Engineer: A tyrosine lies beside a glycine-rich stretch of helix on our target, a histidine phosphotransferase from Chlorobiales, or possibly one domain of it. The binder is a nanobody.

Target sequence: MRIAQDMKKITVHVDAELQDIVPLFLENRRADVAKLTHAVQNGMLTEVYSIAHNLAGTGAGYGFEEISLIGRAMCDALKMNYLDALPPLISRLQTYLDAVEVVYRPSE

Starting nanobody: QVQLQESGGGLVQAGGSLRLSCAASGTTSNIAIMGWYRQAPGKEREFVATIIRRGAAIYADSVKGRFTISRDNAKNTVYLQMNSLKPEDTAVYYCAVLSRRNVNPFYWGQGTQVTVSS

Here is the predicted structure of the unmutated complex.
């Protein structure tokens, strides 16, 4: 995919203590993109809200603030019945996950 | 598998302080991240702070410099020292725990009410 190959990396610094769980966390967020795409296409708005709420609530706690911002934006869009905002937000999540590179810092 | 018991909430005047505590029990050997979230009336639950076992912490911008998170690993207990409280800090505060076995949902406590009067 040419777009994914051209994306600049986004560096996120994470404490090395978490290096055994962060890859799984990010893989689950990549699976969330597929689930969100399916849910939006099929009008499954309760599922969209559930996934978005989880994104909003968990991203920042791992150090991935962008994931939380995207999740909150999706929740806000659902509350305002502004459903046309959802596909661009899913794309933003996919782009972020393709671009993110984690650099692990030693615990001090 | 993990049970969370929060305490320390209450009513306090603006500028005051409170200290929240949350003890985790059950299958606690795999707890990686402990933290606090809050939910004000009519708003989504929002991130406040998290801390890993070695003590590195992450704070929401709205609480930096006023709130301090700490944890006692031997007791599986997380604390939130809240200083310089403002009326906008009024919310239900939820303890959150992430286990290494299941990285998807946090385990959540029942919440403790914090009310800051002007």

How do they meet?

Analyst: All structures and binding outcomes here are computational estimates, with no measurement behind them. Numbering runs sequentially along each chain, not by an antibody scheme. That tyrosine, target Y62, touches binder I33 from CDR1 and L98 and V103 from CDR3. CDR2 lies against target D15, E17 and L18, while the nanobody's framework covers target G57, A60 and G61.

Engineer: What does T50->S do in the binder's CDR2?

Analyst: Predicted affinity holds about level. T50 rests against target G61 and hydrogen-bonds to its backbone. Serine keeps the hydroxyl and the bond but loses the packing, which suggests that threonine's methyl group adds little. The starting design remains the parent sequence, the best so far and the basis for each new mutant.

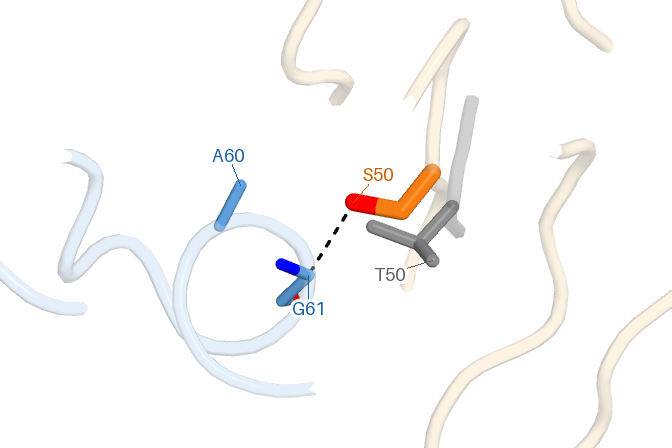
T50->S beside target A60 and G61, with the old side chain gray, the new one orange and target residues blue. Dashes in these pictures mark polar contacts in a single prediction; the discussion ignores those that don't recur across predictions.

Engineer: And T50->V?

Analyst: This mutant is predicted to bind far worse, and it has no reliable bound structure. Valine is nearly the shape of threonine but has a methyl in place of the hydroxyl, so the likely cost is the hydrogen bond to target G61. T50 stays.

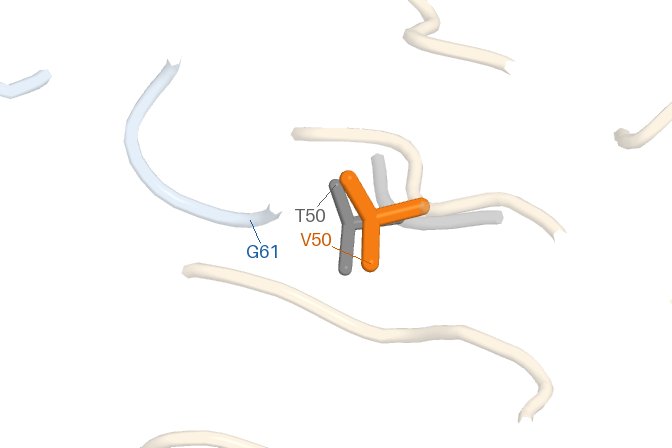
T50->V, shown with target G61.

Engineer: Further along CDR2, what about I52->T?

Analyst: Predicted binding is about the same. I52 lies against target D15, E17 and L18. Threonine gives up E17, keeps the other two and hydrogen-bonds to D15, which binder A56 now also touches. The gains and losses seem to cancel, and the swap is not kept.

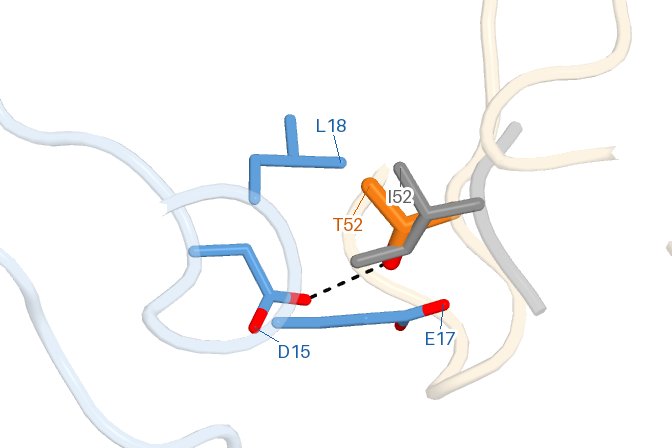
I52->T among target D15, E17 and L18.

Engineer: How does R54->V fare in the same loop?

Analyst: Predicted affinity falls steeply, so R54 stays. The arginine touches target E17 and S107, and its backbone hydrogen-bonds to E17. The mutant cannot be placed with confidence, so I can only infer that valine, which branches close to the backbone, suits this loop's shape poorly.

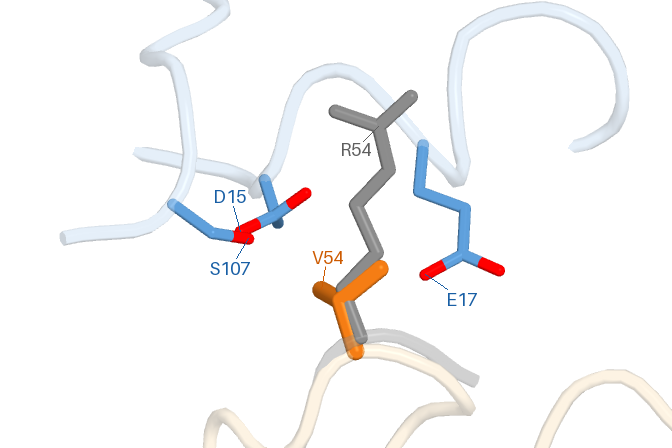
R54->V with target D15, E17 and S107.

Engineer: And next door, R53->D?

Analyst: It is predicted to bind far worse and is dropped. Binder R53 contacts target E17 through a backbone hydrogen bond. There is no trustworthy pose for the mutant, but turning a positive side chain negative beside an acidic patch plausibly causes repulsion.

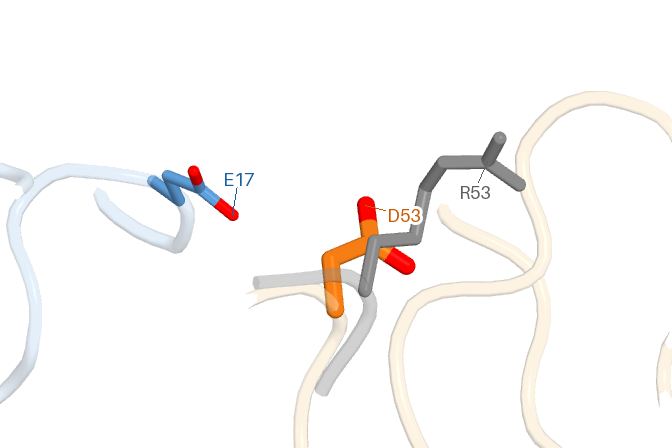
R53->D near target E17.

Engineer: What happens in CDR3 with N104->D?

Analyst: Predicted affinity rises, and this mutant becomes the parent sequence. N104 hydrogen-bonds to target R29, whereas aspartate, similar in size but negatively charged, forms a salt bridge with it. That pairing probably explains the gain, which comes despite binder E44 losing its contact with target C75.

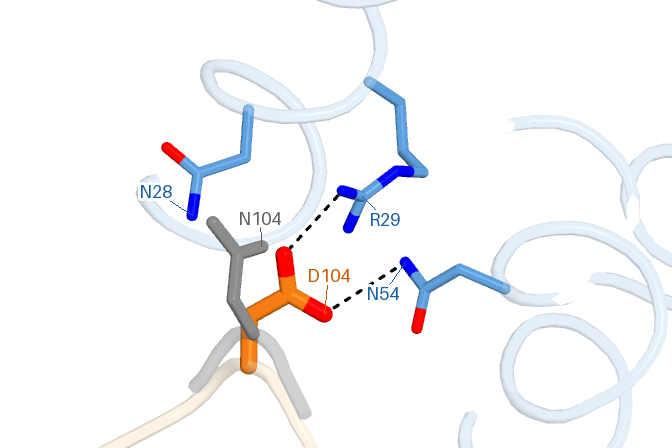
N104->D with target N28, R29 and N54.

Engineer: What does R54->G do on that background?

Analyst: It leaves predicted affinity essentially unchanged and is not adopted. In this parent sequence, R54 has a salt bridge to target E17 as well as its packing against E17 and S107. Glycine loses all of that but retains the backbone hydrogen bond to E17, so the backbone appears to matter more than the side chain.

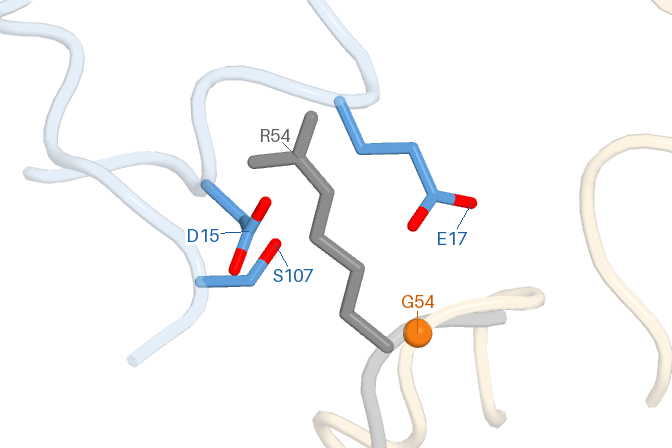
R54->G alongside target D15, E17 and S107.

Engineer: And glycine one position earlier, R53->G?

Analyst: Predicted affinity falls, so R53 remains. The backbone bond to target E17 survives, and binder E44 regains target C75, so the contacts don't explain the drop. Arginine may help through its charge near the acidic patch, or by keeping the loop less flexible than glycine does.

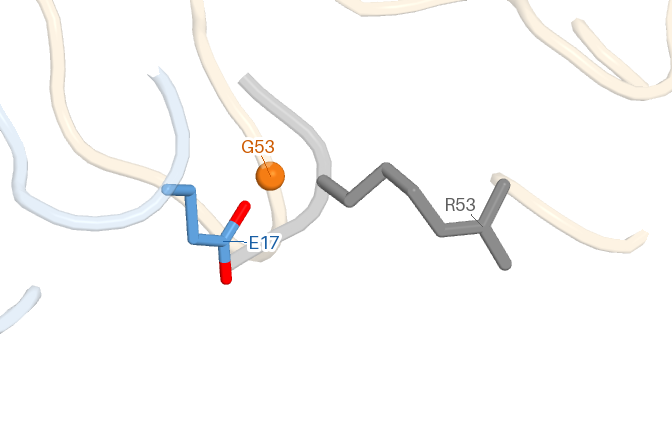
R53->G, shown with target E17.

Engineer: What comes of T50->L?

Analyst: A large fall in predicted affinity, with no dependable pose. Leucine cannot replace the hydroxyl's bond to the backbone of target G61, and its extra bulk may not fit so close to the helix. The parent sequence keeps threonine.

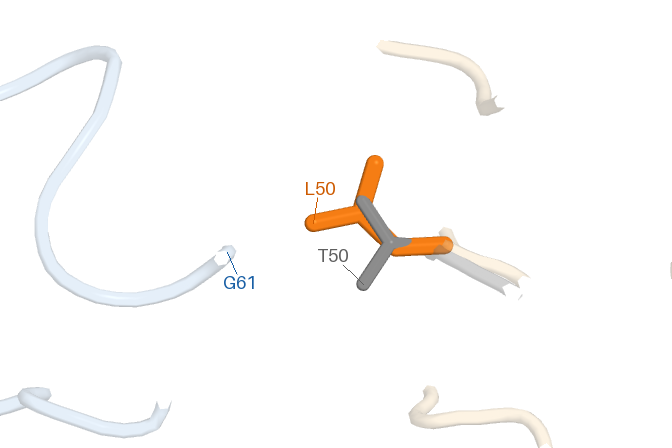
T50->L next to target G61.

Engineer: How about I52->E?

Analyst: That mutant is predicted to bind far worse and is set aside. Glutamate still touches target D15 and L18, but it loses E17 and puts a negative charge close to that of D15. Repulsion is the likely cause, and binder E44 regaining target C75 does not make up for it.

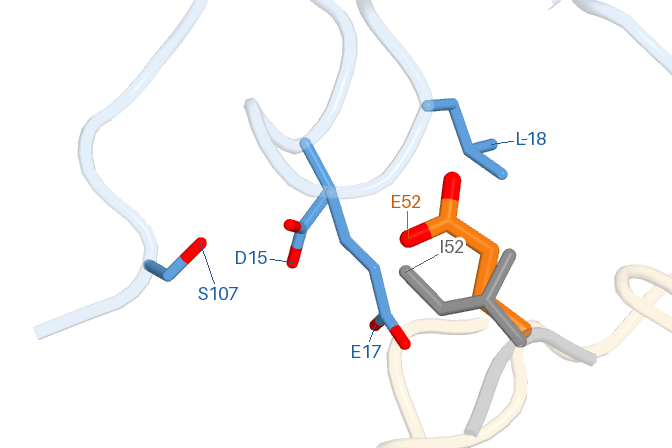
I52->E with target D15, E17, L18 and S107.

Engineer: What does R54->V do now that the binder carries D104?

Analyst: Predicted affinity falls again, plainly though less steeply, and the swap is rejected. Valine only grazes target E108, with none of arginine's contacts to E17 or S107. Binder R53 also loses its backbone bond to E17, instead forming a salt bridge with target D15 and touching and hydrogen-bonding to S107. Since glycine is tolerated at 54, valine probably does harm by displacing the loop.

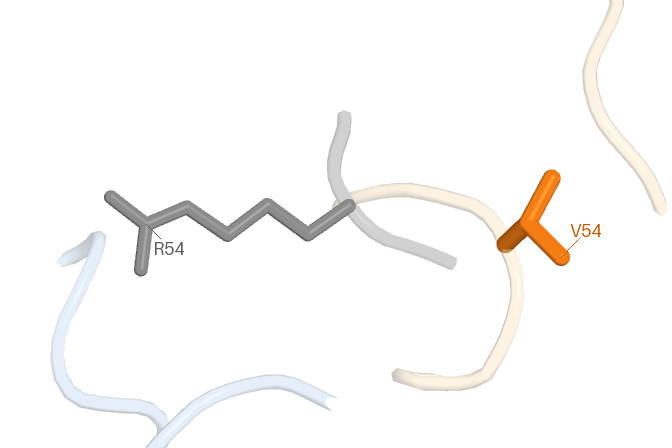
R54->V with the old binder laid onto the new pose and no target residue close enough to draw.

Engineer: And I52->V?

Analyst: This one is predicted to bind better, so V52 joins D104 in the parent sequence. Valine keeps target E17 and L18, while binder A56 takes over the contact with D15. Binder V103 also gains target F25, and R54 loses its salt bridge to E17. A slightly smaller, still nonpolar side chain may let the loop settle better, whereas the similarly sized but polar threonine brings no net gain.

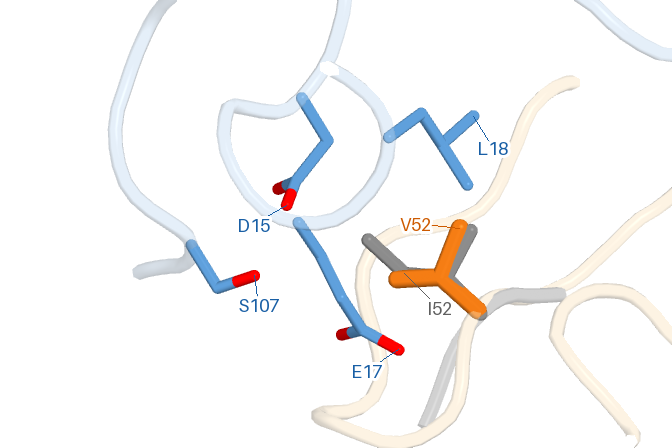
I52->V among target D15, E17, L18 and S107.

Engineer: What if position 104 reverts, D104->N?

Analyst: Predicted affinity falls, and D104 is retained. Here the aspartate hydrogen-bonds to target N28 and makes its salt bridge to R29, while asparagine manages only a hydrogen bond to R29. The comparison now agrees in both directions, which supports charge as the useful feature.

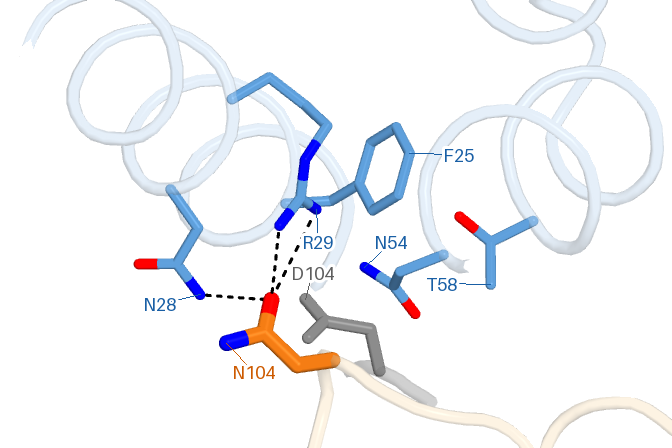
D104->N with target F25, N28, R29, N54 and T58.

Engineer: How does T50->H turn out?

Analyst: It is predicted to bind far worse, with no credible bound arrangement, and is discarded. Histidine can form hydrogen bonds, but its ring probably cannot fit where threonine's small hydroxyl reaches the backbone of target G61. Polarity alone does not seem to be enough.

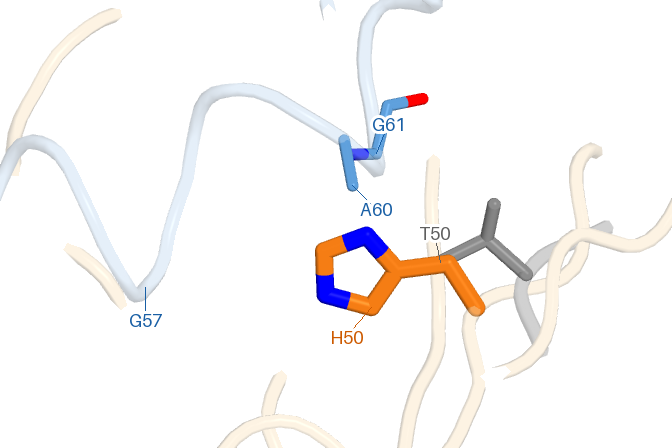
T50->H beside target G57, A60 and G61.

Engineer: Back in CDR3, what about P105->Q?

Analyst: Predicted affinity rises, and Q105 enters the parent sequence. Both proline and glutamine merely brush target N54 and T58, so the effect looks indirect. Neighbouring binder D104 now presses against target N28 and hydrogen-bonds through its backbone to N54, although binder R100 loses a salt bridge to target E17. Removing proline's rigid ring may free the loop to seat D104 more closely.

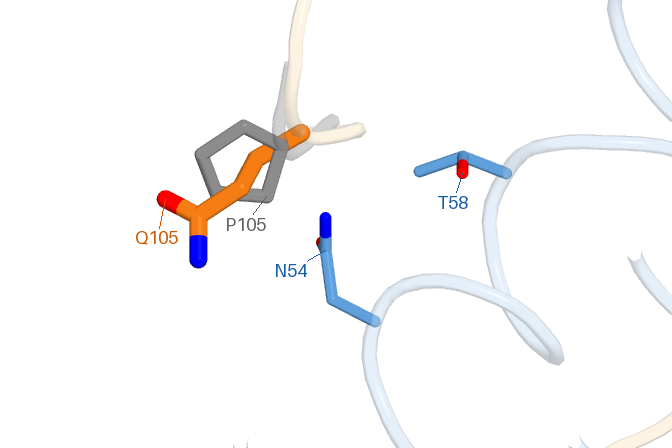
P105->Q near target N54 and T58.

Engineer: And L98->I in that loop?

Analyst: There is no appreciable change in predicted binding, so L98 stays. Either side chain rests against target Y62. The tyrosine ring apparently accepts both shapes of this medium-sized nonpolar group.

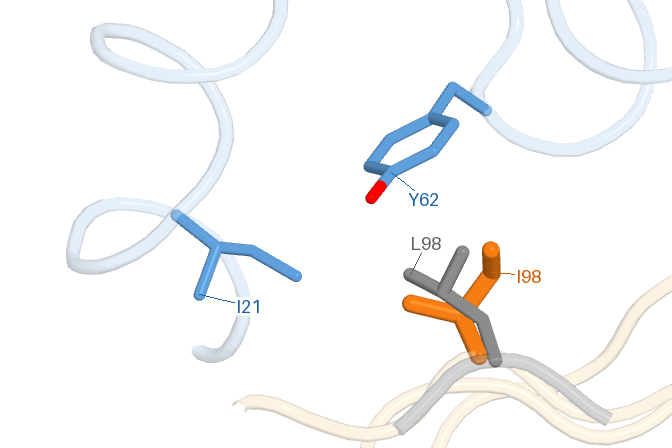
L98->I with target I21 and Y62.

Engineer: What is the effect of R54->Q?

Analyst: Predicted affinity stays about where it is, as does the parent sequence. Glutamine preserves the backbone bond to target E17 and the contact with S107, losing only the packing against E17. As with glycine, this suggests that position 54 needs no positive charge, provided its backbone stays in place.

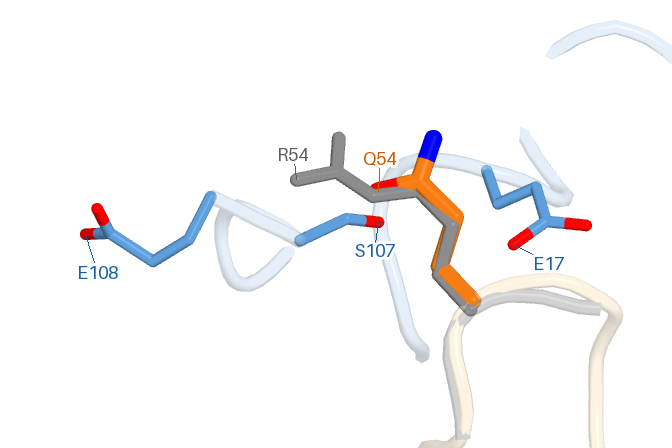
R54->Q alongside target E17, S107 and E108.

Engineer: What about D104->Y?

Analyst: Predicted affinity falls sharply, and aspartate stays. Tyrosine touches target N28, R29, D32 and N54, hydrogen-bonds to D32 and keeps the backbone bond to N54. Binder E46 even gains a salt bridge to target R72. But the salt bridge to R29 and the hydrogen bond to N28 are gone, and broader contact apparently cannot replace them.

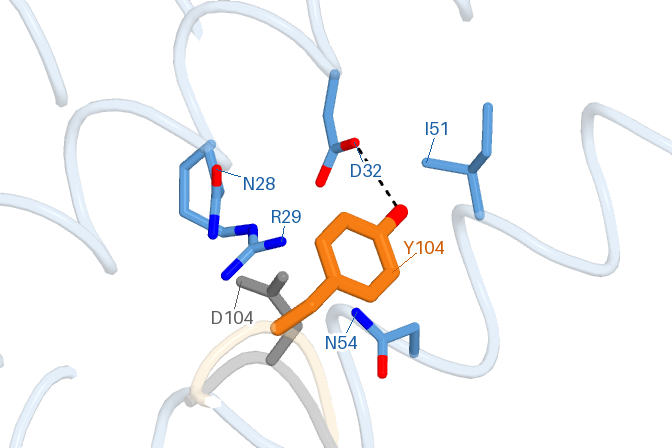
D104->Y with target N28, R29, D32, I51 and N54.

Engineer: Which design comes out best overall?

Analyst: The one carrying I52->V, N104->D and P105->Q. It is predicted to bind far better than the starting nanobody, and its interface is modelled with confidence.

Final sequence: QVQLQESGGGLVQAGGSLRLSCAASGTTSNIAIMGWYRQAPGKEREFVATIVRRGAAIYADSVKGRFTISRDNAKNTVYLQMNSLKPEDTAVYYCAVLSRRNVDQFYWGQGTQVTVSS

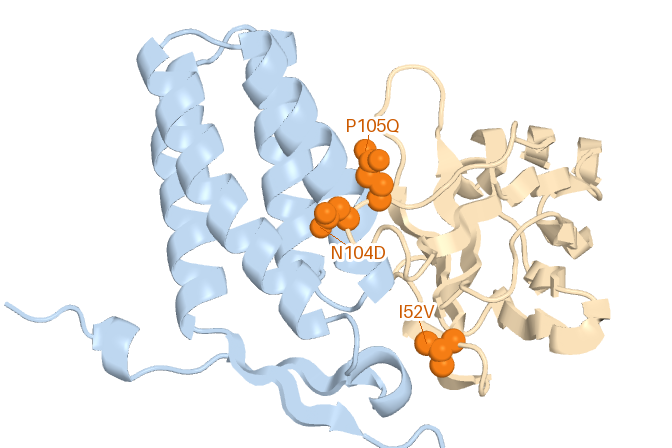
The whole final complex, with the target pale blue, the binder pale orange and the side chains that differ from the start as orange spheres.

Engineer: So what does this target want from a binder?

Analyst: In CDR3, the predictions favor aspartate at 104, pairing with target R29 and hydrogen-bonding to N28, with glutamine preferred to proline beside it at 105. In CDR2, they favor a small hydroxyl side chain at 50, threonine or serine, for the backbone of target G61, and a compact nonpolar valine at 52 against target L18. Binder positions 53 and 54 hold target E17 through their backbones. Arginine does best of the residues tried at 53, while 54 accepts arginine, glutamine or glycine.

Around these, binder I33, L98 and V103 meet target Y62, with isoleucine serving about as well at 98. Binder Y37, F47 and F106 cover the glycine-rich helix, and binder R100 and E44 form salt bridges with target D20 and K79, respectively. Apart from 98, those positions are never varied, so their value is inferred from the modelled contacts alone.

The predictions argue against acidic side chains at 52 or 53 near target D15 and E17, against losing the hydroxyl or adding bulk at 50, against valine at 54, and against trading the charge at 104 for a neutral side chain, even one that touches more of the target.